The target is an RNA polymerase sigma-70 factor from Chitinophaga.

Target sequence: MQSFESYNDEQLFLLLQAGSNEAFNILFERYRKRLFLEAFTRLQNEEEANDIVQEVFMWLWNKRATLDIGNCLKPYLVRVVRNKVVDHVRKSTTARNHRQNYTWVADTHTNQLPMEAKELGKQLSEAINSITPASRLAFEQLYLQDKSLREIAIEMDINVQSVKNHIHRALKILRKNLKHSLS

Starting minibinder sequence: MLSKIEFFFLSKFLLEFFDEVDEGESEVKDIVKKVFKGGPENGIDVLFEELQKNPKVKELFLKFLEKN

The predicted pose of the binder on its target:
């Protein structure tokens, strides 16, 4: 029996569309950790993040015959996770009378960090603050607001390549500053 | 220490790192999860601490940083 584990996403997706449970399981194992991390950054709850990942794969199974993704499966799954997380957050907020915005305001652990860790954090923050407002806006629209590059280009009144360039510049600044700080 | 948007820059950058590393590196998932749990105030400090604890992961991360 030949293993499908070496197949690329396009090959596995075609098998999935034909009803292959093996292709489904391979795609699930290939992406479950990545999609979990995508959901967890907003949800901050392991059980909820795992539930979202399971919802995404049940949705993929149910829609398999009608989807025409080609070689874009990973970006597509990431977008589906983002949408389900947004919906989940809206439903949870509506259902609760009193809810703190968890992650970003609460006191965290007071373990005293080494002086070197505090200096690294300061240096990285200064580097990120050097990202231009235009590049920051493009990044925010792409990754936080789930907009396509085309939608961002229209809203910023620039072409798609310029949007890509803004994203690449922002990430390049992070690479260089992290490399310097960790060397 | 990071603003909310700066933390999302870091978060997406770490997801790119996760994507480049072989799926068999379970320590990378755990480190990234810990950074995300630390949030804007503690995420970068957690990253530094975890990389110092894990020399193999630190070496992978430095190699990832070289690829531009």

All structures and binding effects described here are computed, and none has been measured.

## Variant 1: Leu15Phe

Leu15Phe enlarges a residue in binder helix 1 that rests against target Arg34 and Leu37. The mutation is predicted to diminish binding sharply, so the starting design remains the parent sequence, on which the next variant is built. No reliable bound structure emerges. The rigid ring may be too bulky for this spot.

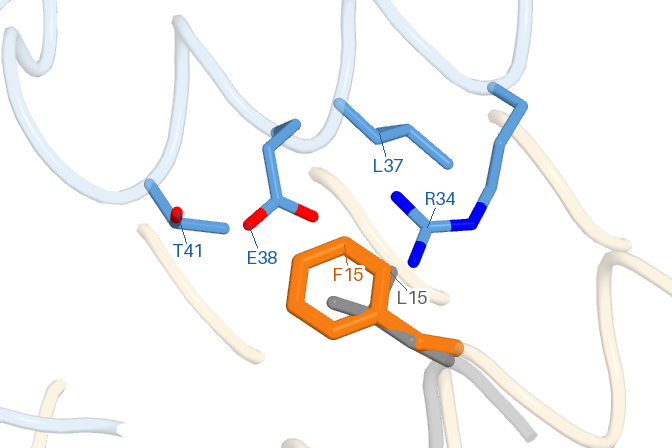
Leu15Phe is shown with the old side chain in gray, the new one in orange, and target Arg34, Leu37, Glu38 and Thr41 in blue. Only one of the repeated predictions is pictured each time, with dashes for its possible hydrogen bonds; the description keeps to bonds found in a majority of the models.

## Variant 2: Phe18Pro

Phe18Pro replaces a helix 1 ring that lies across target Lys33, Arg34 and Leu37. Computed binding goes down steeply, and the mutation is dropped. The variant cannot be placed on the target with confidence. Proline removes the aromatic surface and tends to break helices, and either effect could be responsible.

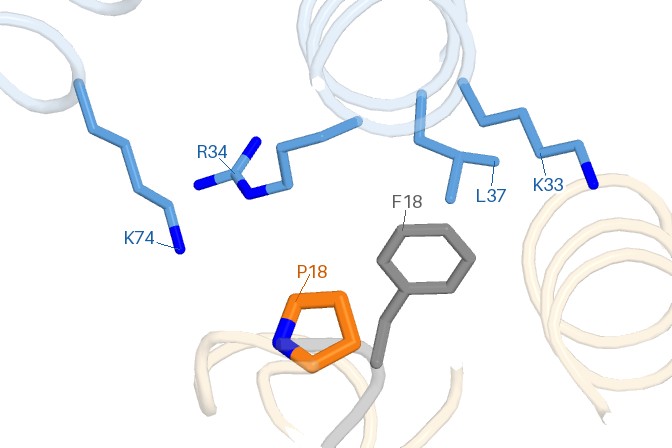
Phe18Pro is overlaid on the parent's pose beside target Lys33, Arg34, Leu37 and Lys74.

## Variant 3: Phe36Arg

Phe36Arg alters binder helix 2, where phenylalanine contacts target Leu37, Phe40 and Thr41 and makes a backbone hydrogen bond to target Gln44. The predicted effect is strongly negative, and the parent sequence stands. The bound arrangement is uncertain, but a charged group is probably a poor substitute for a ring on this largely nonpolar patch.

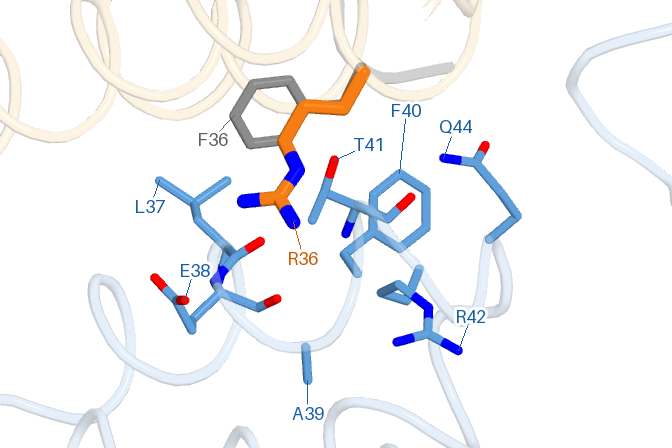
Phe36Arg is superimposed on the parent's pose near target Leu37, Phe40, Thr41 and Gln44.

## Variant 4: Ser26Asp

Ser26Asp changes a helix 2 serine that has no lasting contact with the target. It is predicted to be beneficial and enters the parent sequence. The aspartate forms a salt bridge with target Lys33, a likely source of the gain because it adds a charge pair without giving up an existing contact. Elsewhere, binder Phe8, Lys12 and Phe48 pick up target Tyr102, Leu171 and Leu182, respectively.

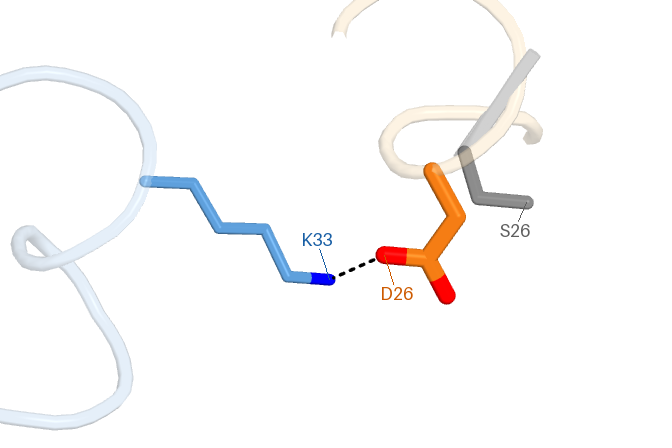
Ser26Asp is shown with target Lys33.

## Variant 5: Phe18Ala, Phe61Asp and Leu65Met

Phe18Ala trims the ring covering target Lys33, Arg34 and Leu37. In binder helix 4, Phe61Asp replaces a contact with target Leu182, and Leu65Met changes a residue touching target Arg175, Leu178 and Lys179. The set is predicted to be highly deleterious and is discarded.

There is no dependable pose to inspect, and no single mutation can be blamed. Losing Phe18 is a plausible contributor, given the proline result, but a charge at position 61 could also disturb nonpolar packing.

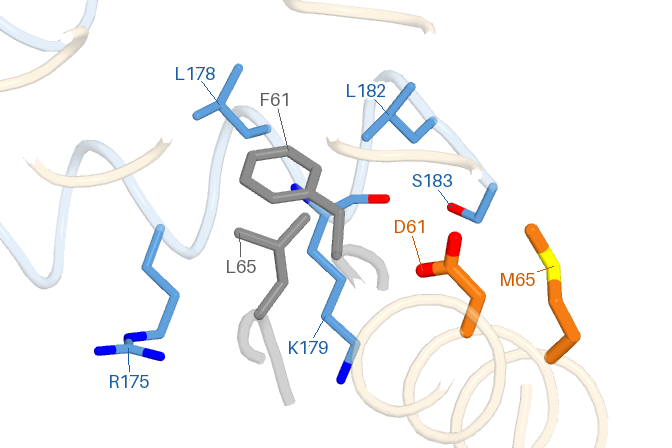
Leu65Met and Phe61Asp are laid onto the parent's pose with target Arg175, Leu178, Lys179 and Leu182.

## Variant 6: Lys37Tyr

Lys37Tyr replaces a helix 2 lysine that only grazes target Phe40, Gln44, Trp104 and Val105. Computed binding goes down, so lysine stays.

The tyrosine lies against target Phe40 and hydrogen-bonds to target Glu46. However, binder Lys33 loses its packing with that glutamate, binder Phe36 its backbone bond to target Gln44, and binder Leu51 its contact with target Leu182. Accommodating the ring may cost more than its own contacts return.

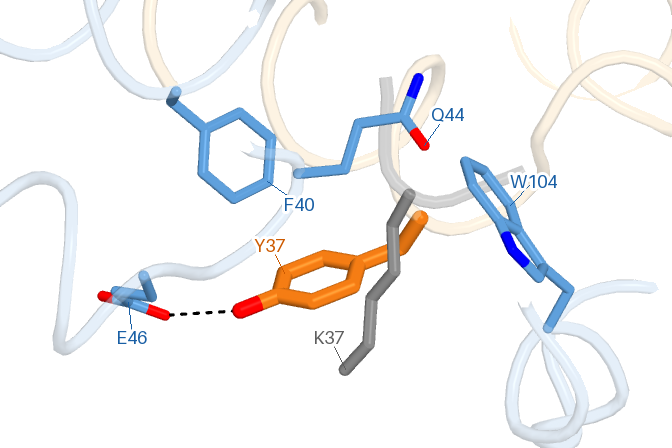
Lys37Tyr appears among target Phe40, Gln44, Glu46 and Trp104.

## Variant 7: Lys29Phe

Lys29Phe changes a helix 2 lysine that runs along target Lys33, Phe36 and Leu37. The mutation is predicted to boost binding and is carried forward.

The ring meets the same residues. It probably suits their nonpolar surfaces better, and it removes a positive charge beside target Lys33. Binder Glu16 also gains a salt bridge with target Arg175, binder Phe8 shifts from target Tyr102 to Trp104, and binder Phe48 leaves target Leu182.

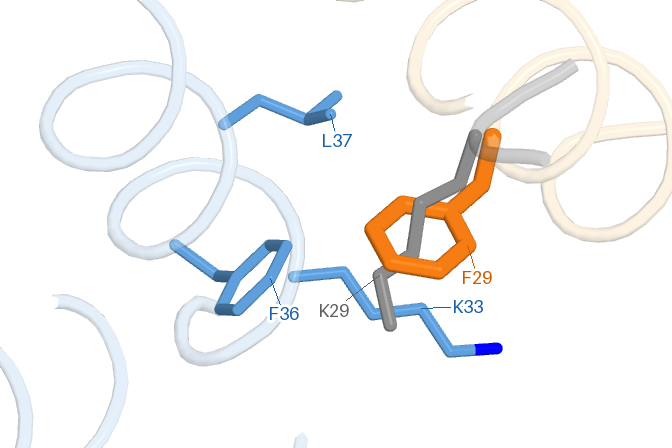
Lys29Phe is drawn with target Lys33, Phe36 and Leu37.

## Variant 8: Phe48Tyr

Phe48Tyr adds a hydroxyl to a helix 3 ring that touches target Glu116 and Ala117. It is predicted to be neutral, and the parent sequence is unchanged. Tyrosine keeps both contacts, suggesting that the hydroxyl matters little. Binder Lys12 gains a hydrogen bond to target Tyr143, while binder Asp19 loses packing against target Lys74.

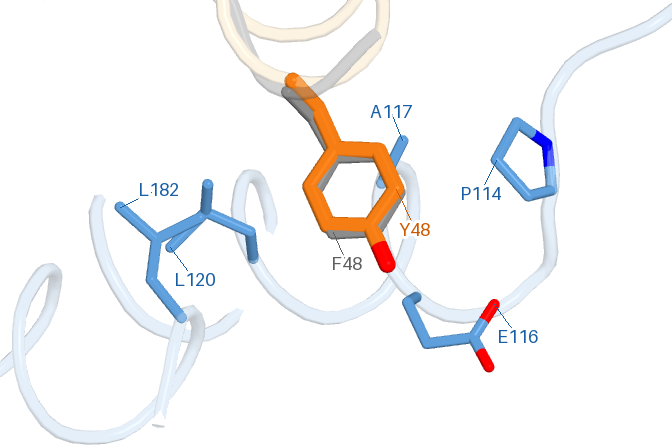
Phe48Tyr is shown near target Pro114, Glu116, Ala117 and Leu120.

## Variant 9: Phe13Leu and Phe48Tyr

Phe13Leu shrinks a helix 1 residue that contacts target Arg175 and Leu178, and Phe48Tyr again modifies the ring beside target Glu116 and Ala117. The predicted effect is positive, and both join the parent sequence.

Leu13 sits against target Leu174 and Arg175, while Tyr48 additionally reaches target Leu120. Binder Phe7 and Phe8 lose contact with target Trp104. Because Phe48Tyr alone is neutral in the same parent, the gain likely comes from Phe13Leu or from the pairing. The smaller leucine may fit this target helix more comfortably.

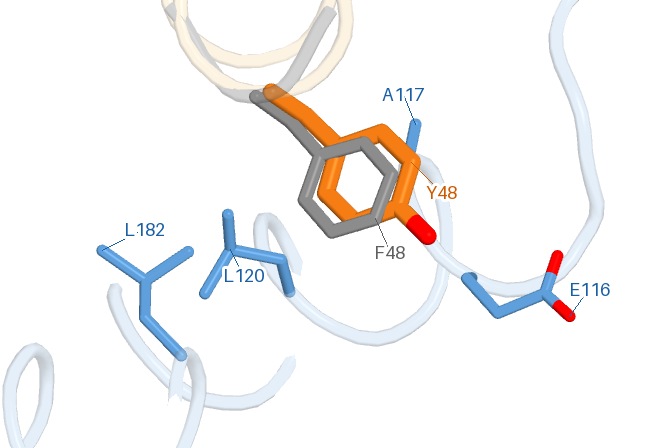
Phe48Tyr is drawn beside target Glu116, Ala117, Leu120 and Leu182.

## Variant 10: Phe29Asp, Glu41Tyr and Asn42Gln

Phe29Asp replaces the ring on target Lys33, Phe36 and Leu37. Glu41Tyr and Asn42Gln alter a binder loop, where the glutamate has no stable target partner and the asparagine just brushes target His109. Together they are predicted to diminish binding, and none is kept.

Asp29 forms a salt bridge with target Lys33 but gives up target Phe36 and Leu37. Tyr41 contacts target Trp104, Val105 and Ala106, and Gln42 meets target Asp107. The lost nonpolar cover at position 29 may outweigh these additions, although the mutations are not tested separately.

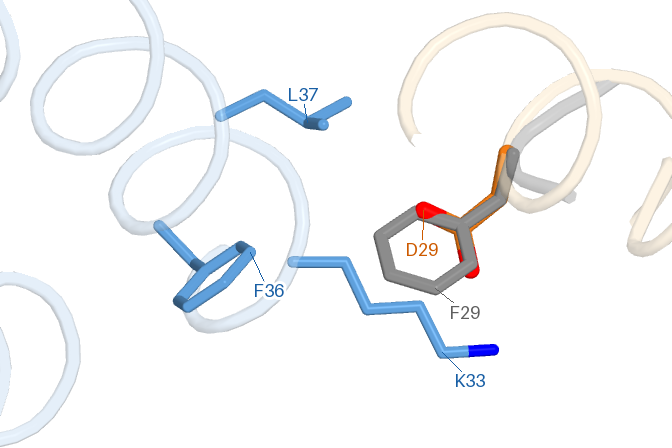
Phe29Asp appears with target Lys33, Phe36 and Leu37.

## Variant 11: Lys33His

Lys33His changes a lysine in binder helix 2 that lies on target Phe36 and Phe40 and forms a salt bridge with target Glu46. Computed binding holds roughly level, and the parent sequence keeps lysine. Histidine preserves the packing and hydrogen-bonds to the glutamate. Binder Lys37 takes over the salt bridge, which may cushion the change.

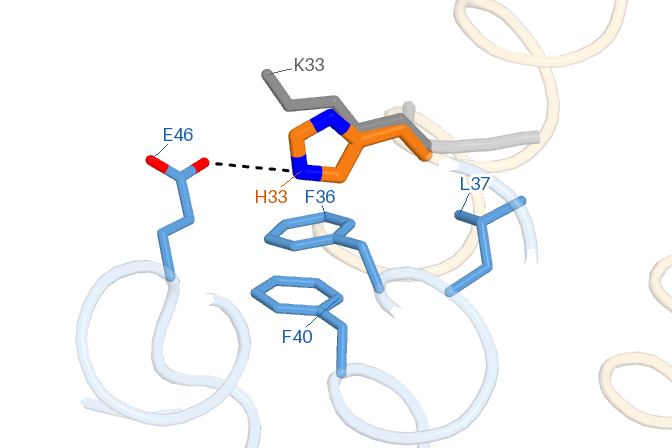
Lys33His is shown against target Phe36, Leu37, Phe40 and Glu46.

## Variant 12: Leu2Ile and Lys33Leu

Leu2Ile alters a binder loop residue touching target Leu124, while Lys33Leu removes the lysine that meets target Phe36, Phe40 and Glu46. The pair is predicted to be neutral and is not adopted.

Ile2 contacts target Gly121 and Leu124, and Leu33 rests on target Phe36, Leu37 and Phe40. Binder Lys37 again pairs with target Glu46, so it seems that either binder lysine can supply the charge.

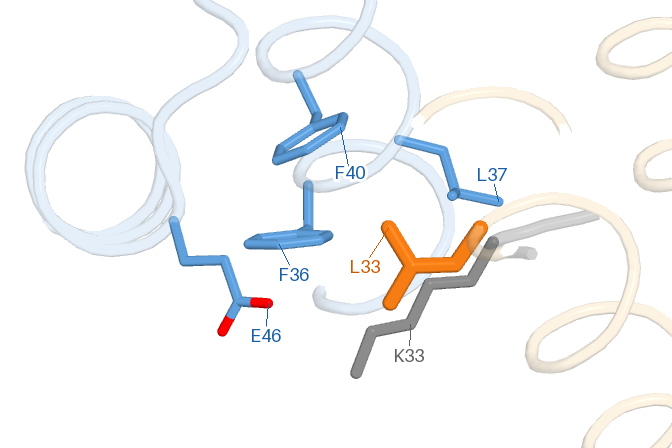
Lys33Leu is drawn with target Phe36, Leu37, Phe40 and Glu46.

## Variant 13: Leu15Asp, Asp45Trp and Asn68Tyr

Leu15Asp replaces the leucine on target Arg34 and Leu37. Asp45Trp changes a helix 3 residue touching target Leu113 and Ala117, and Asn68Tyr changes the binder's last residue, which scarcely reaches target Arg175. Computed binding goes up, and all three pass into the parent sequence.

Asp15 forms a salt bridge with target Arg34, though it sits near the like charge of target Glu38. Trp45 covers target Pro114 and Ala117, and Tyr68 leans on target Lys172. Binder Leu51 and Phe61 both leave target Leu182. The charge pair and the added aromatic surface could each help, but their shares are unknown. That position 15 accepts aspartate here supports the idea that phenylalanine is too large for it.

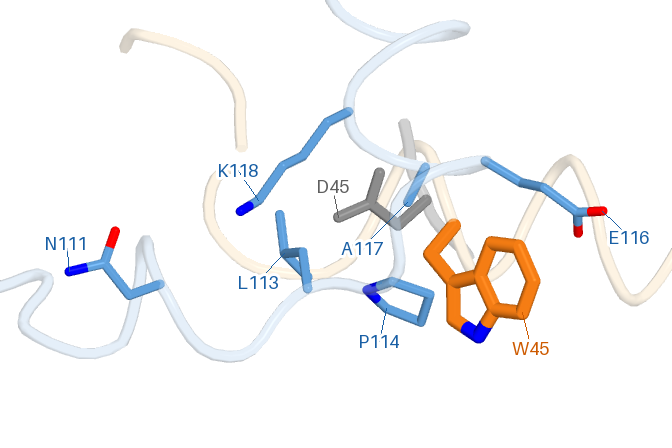
Asp45Trp is shown alongside target Leu113, Pro114, Glu116 and Ala117.

## Variant 14: Ile5Glu, Trp45Gln and Phe64Tyr

Ile5Glu puts a charge in helix 1, where isoleucine contacts target Phe139, Glu140 and Leu144. Trp45Gln removes the ring on target Pro114 and Ala117. Phe64Tyr modifies a helix 4 residue that holds target Arg175 through packing and a backbone hydrogen bond. The predicted effect is negligible, leaving the parent sequence as it is.

Glu5 keeps target Leu144 and forms a salt bridge with target Arg136, but lies close to the negative target Glu140. Gln45 meets target Thr110 and Leu113, while Tyr64 stays on target Arg175 without the hydrogen bond. Gains and losses may cancel, or each change may simply be tolerated.

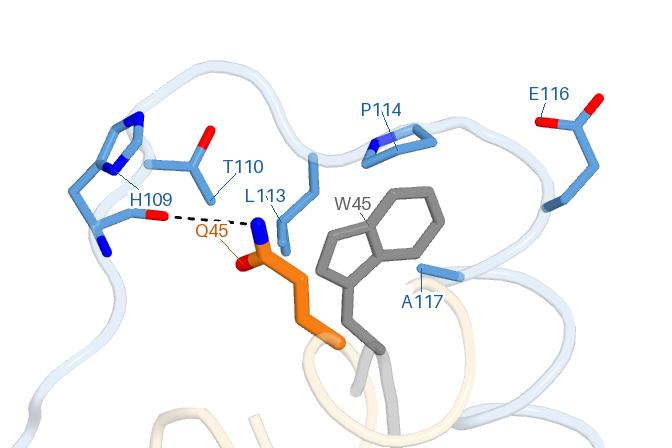
Trp45Gln appears near target Thr110, Leu113, Pro114 and Ala117.

## Variant 15: Tyr68Gln

Tyr68Gln replaces the terminal ring that rests on target Lys172. Computed binding is essentially unchanged, and tyrosine is retained. Glutamine makes only glancing contact with target Lys172 and Arg175, while binder Phe61 regains target Leu182. The ring therefore seems dispensable, which points tentatively to the other mutations in variant 13 as the source of its gain.

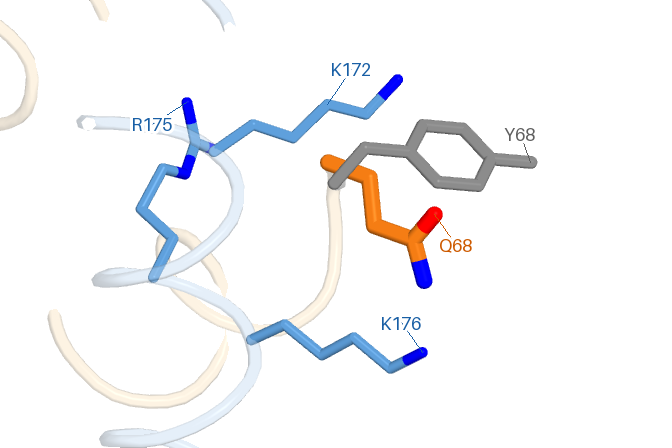
Tyr68Gln is shown with target Lys172, Arg175 and Lys176.

## The best design

Variant 13 ranks highest, with predicted binding far better than that of the starting design. It carries Phe13Leu, Leu15Asp, Ser26Asp, Lys29Phe, Asp45Trp, Phe48Tyr and Asn68Tyr, and its interface is modelled with confidence.

Final sequence: MLSKIEFFFLSKLLDEFFDEVDEGEDEVFDIVKKVFKGGPENGIWVLYEELQKNPKVKELFLKFLEKY

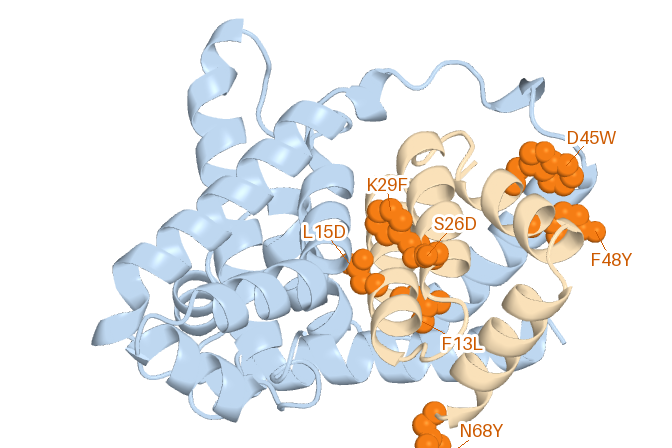
The whole final complex shows the target in pale blue and the binder in pale orange, with side chains that differ from the start as orange spheres.

## What this target wants from a binder

The predictions favor aromatic cover around target Leu37, supplied by binder Phe18, Phe29 and Phe36. Every variant that replaces one of these rings lowers computed binding. Beside this patch they favor acidic side chains that meet the target's basic residues: binder Asp26 pairs with target Lys33, binder Asp15 and Asp19 with target Arg34, and binder Asp19 also with target Lys74. Target Glu46 can take a lysine partner from binder position 33 or 37.

A second modelled contact area places binder Phe9 and Leu13 against target Leu174, with leucine apparently preferred to phenylalanine at position 13. The neighboring target Arg175 receives packing from binder Phe64 and Leu65 and salt bridges from binder Glu16 and Glu20, though these contacts are not tested individually. Binder positions 33, 48 and 68 tolerate the substitutions tried, and positions 2, 5, 45 and 64 appear flexible within combinations.

The predictions argue against a bulky ring at binder position 15 or 37, proline at 18 and arginine at 36. With less certainty, they also disfavor trading the ring at 29 for a salt bridge. New charge pairs look most useful where they leave the aromatic cover intact.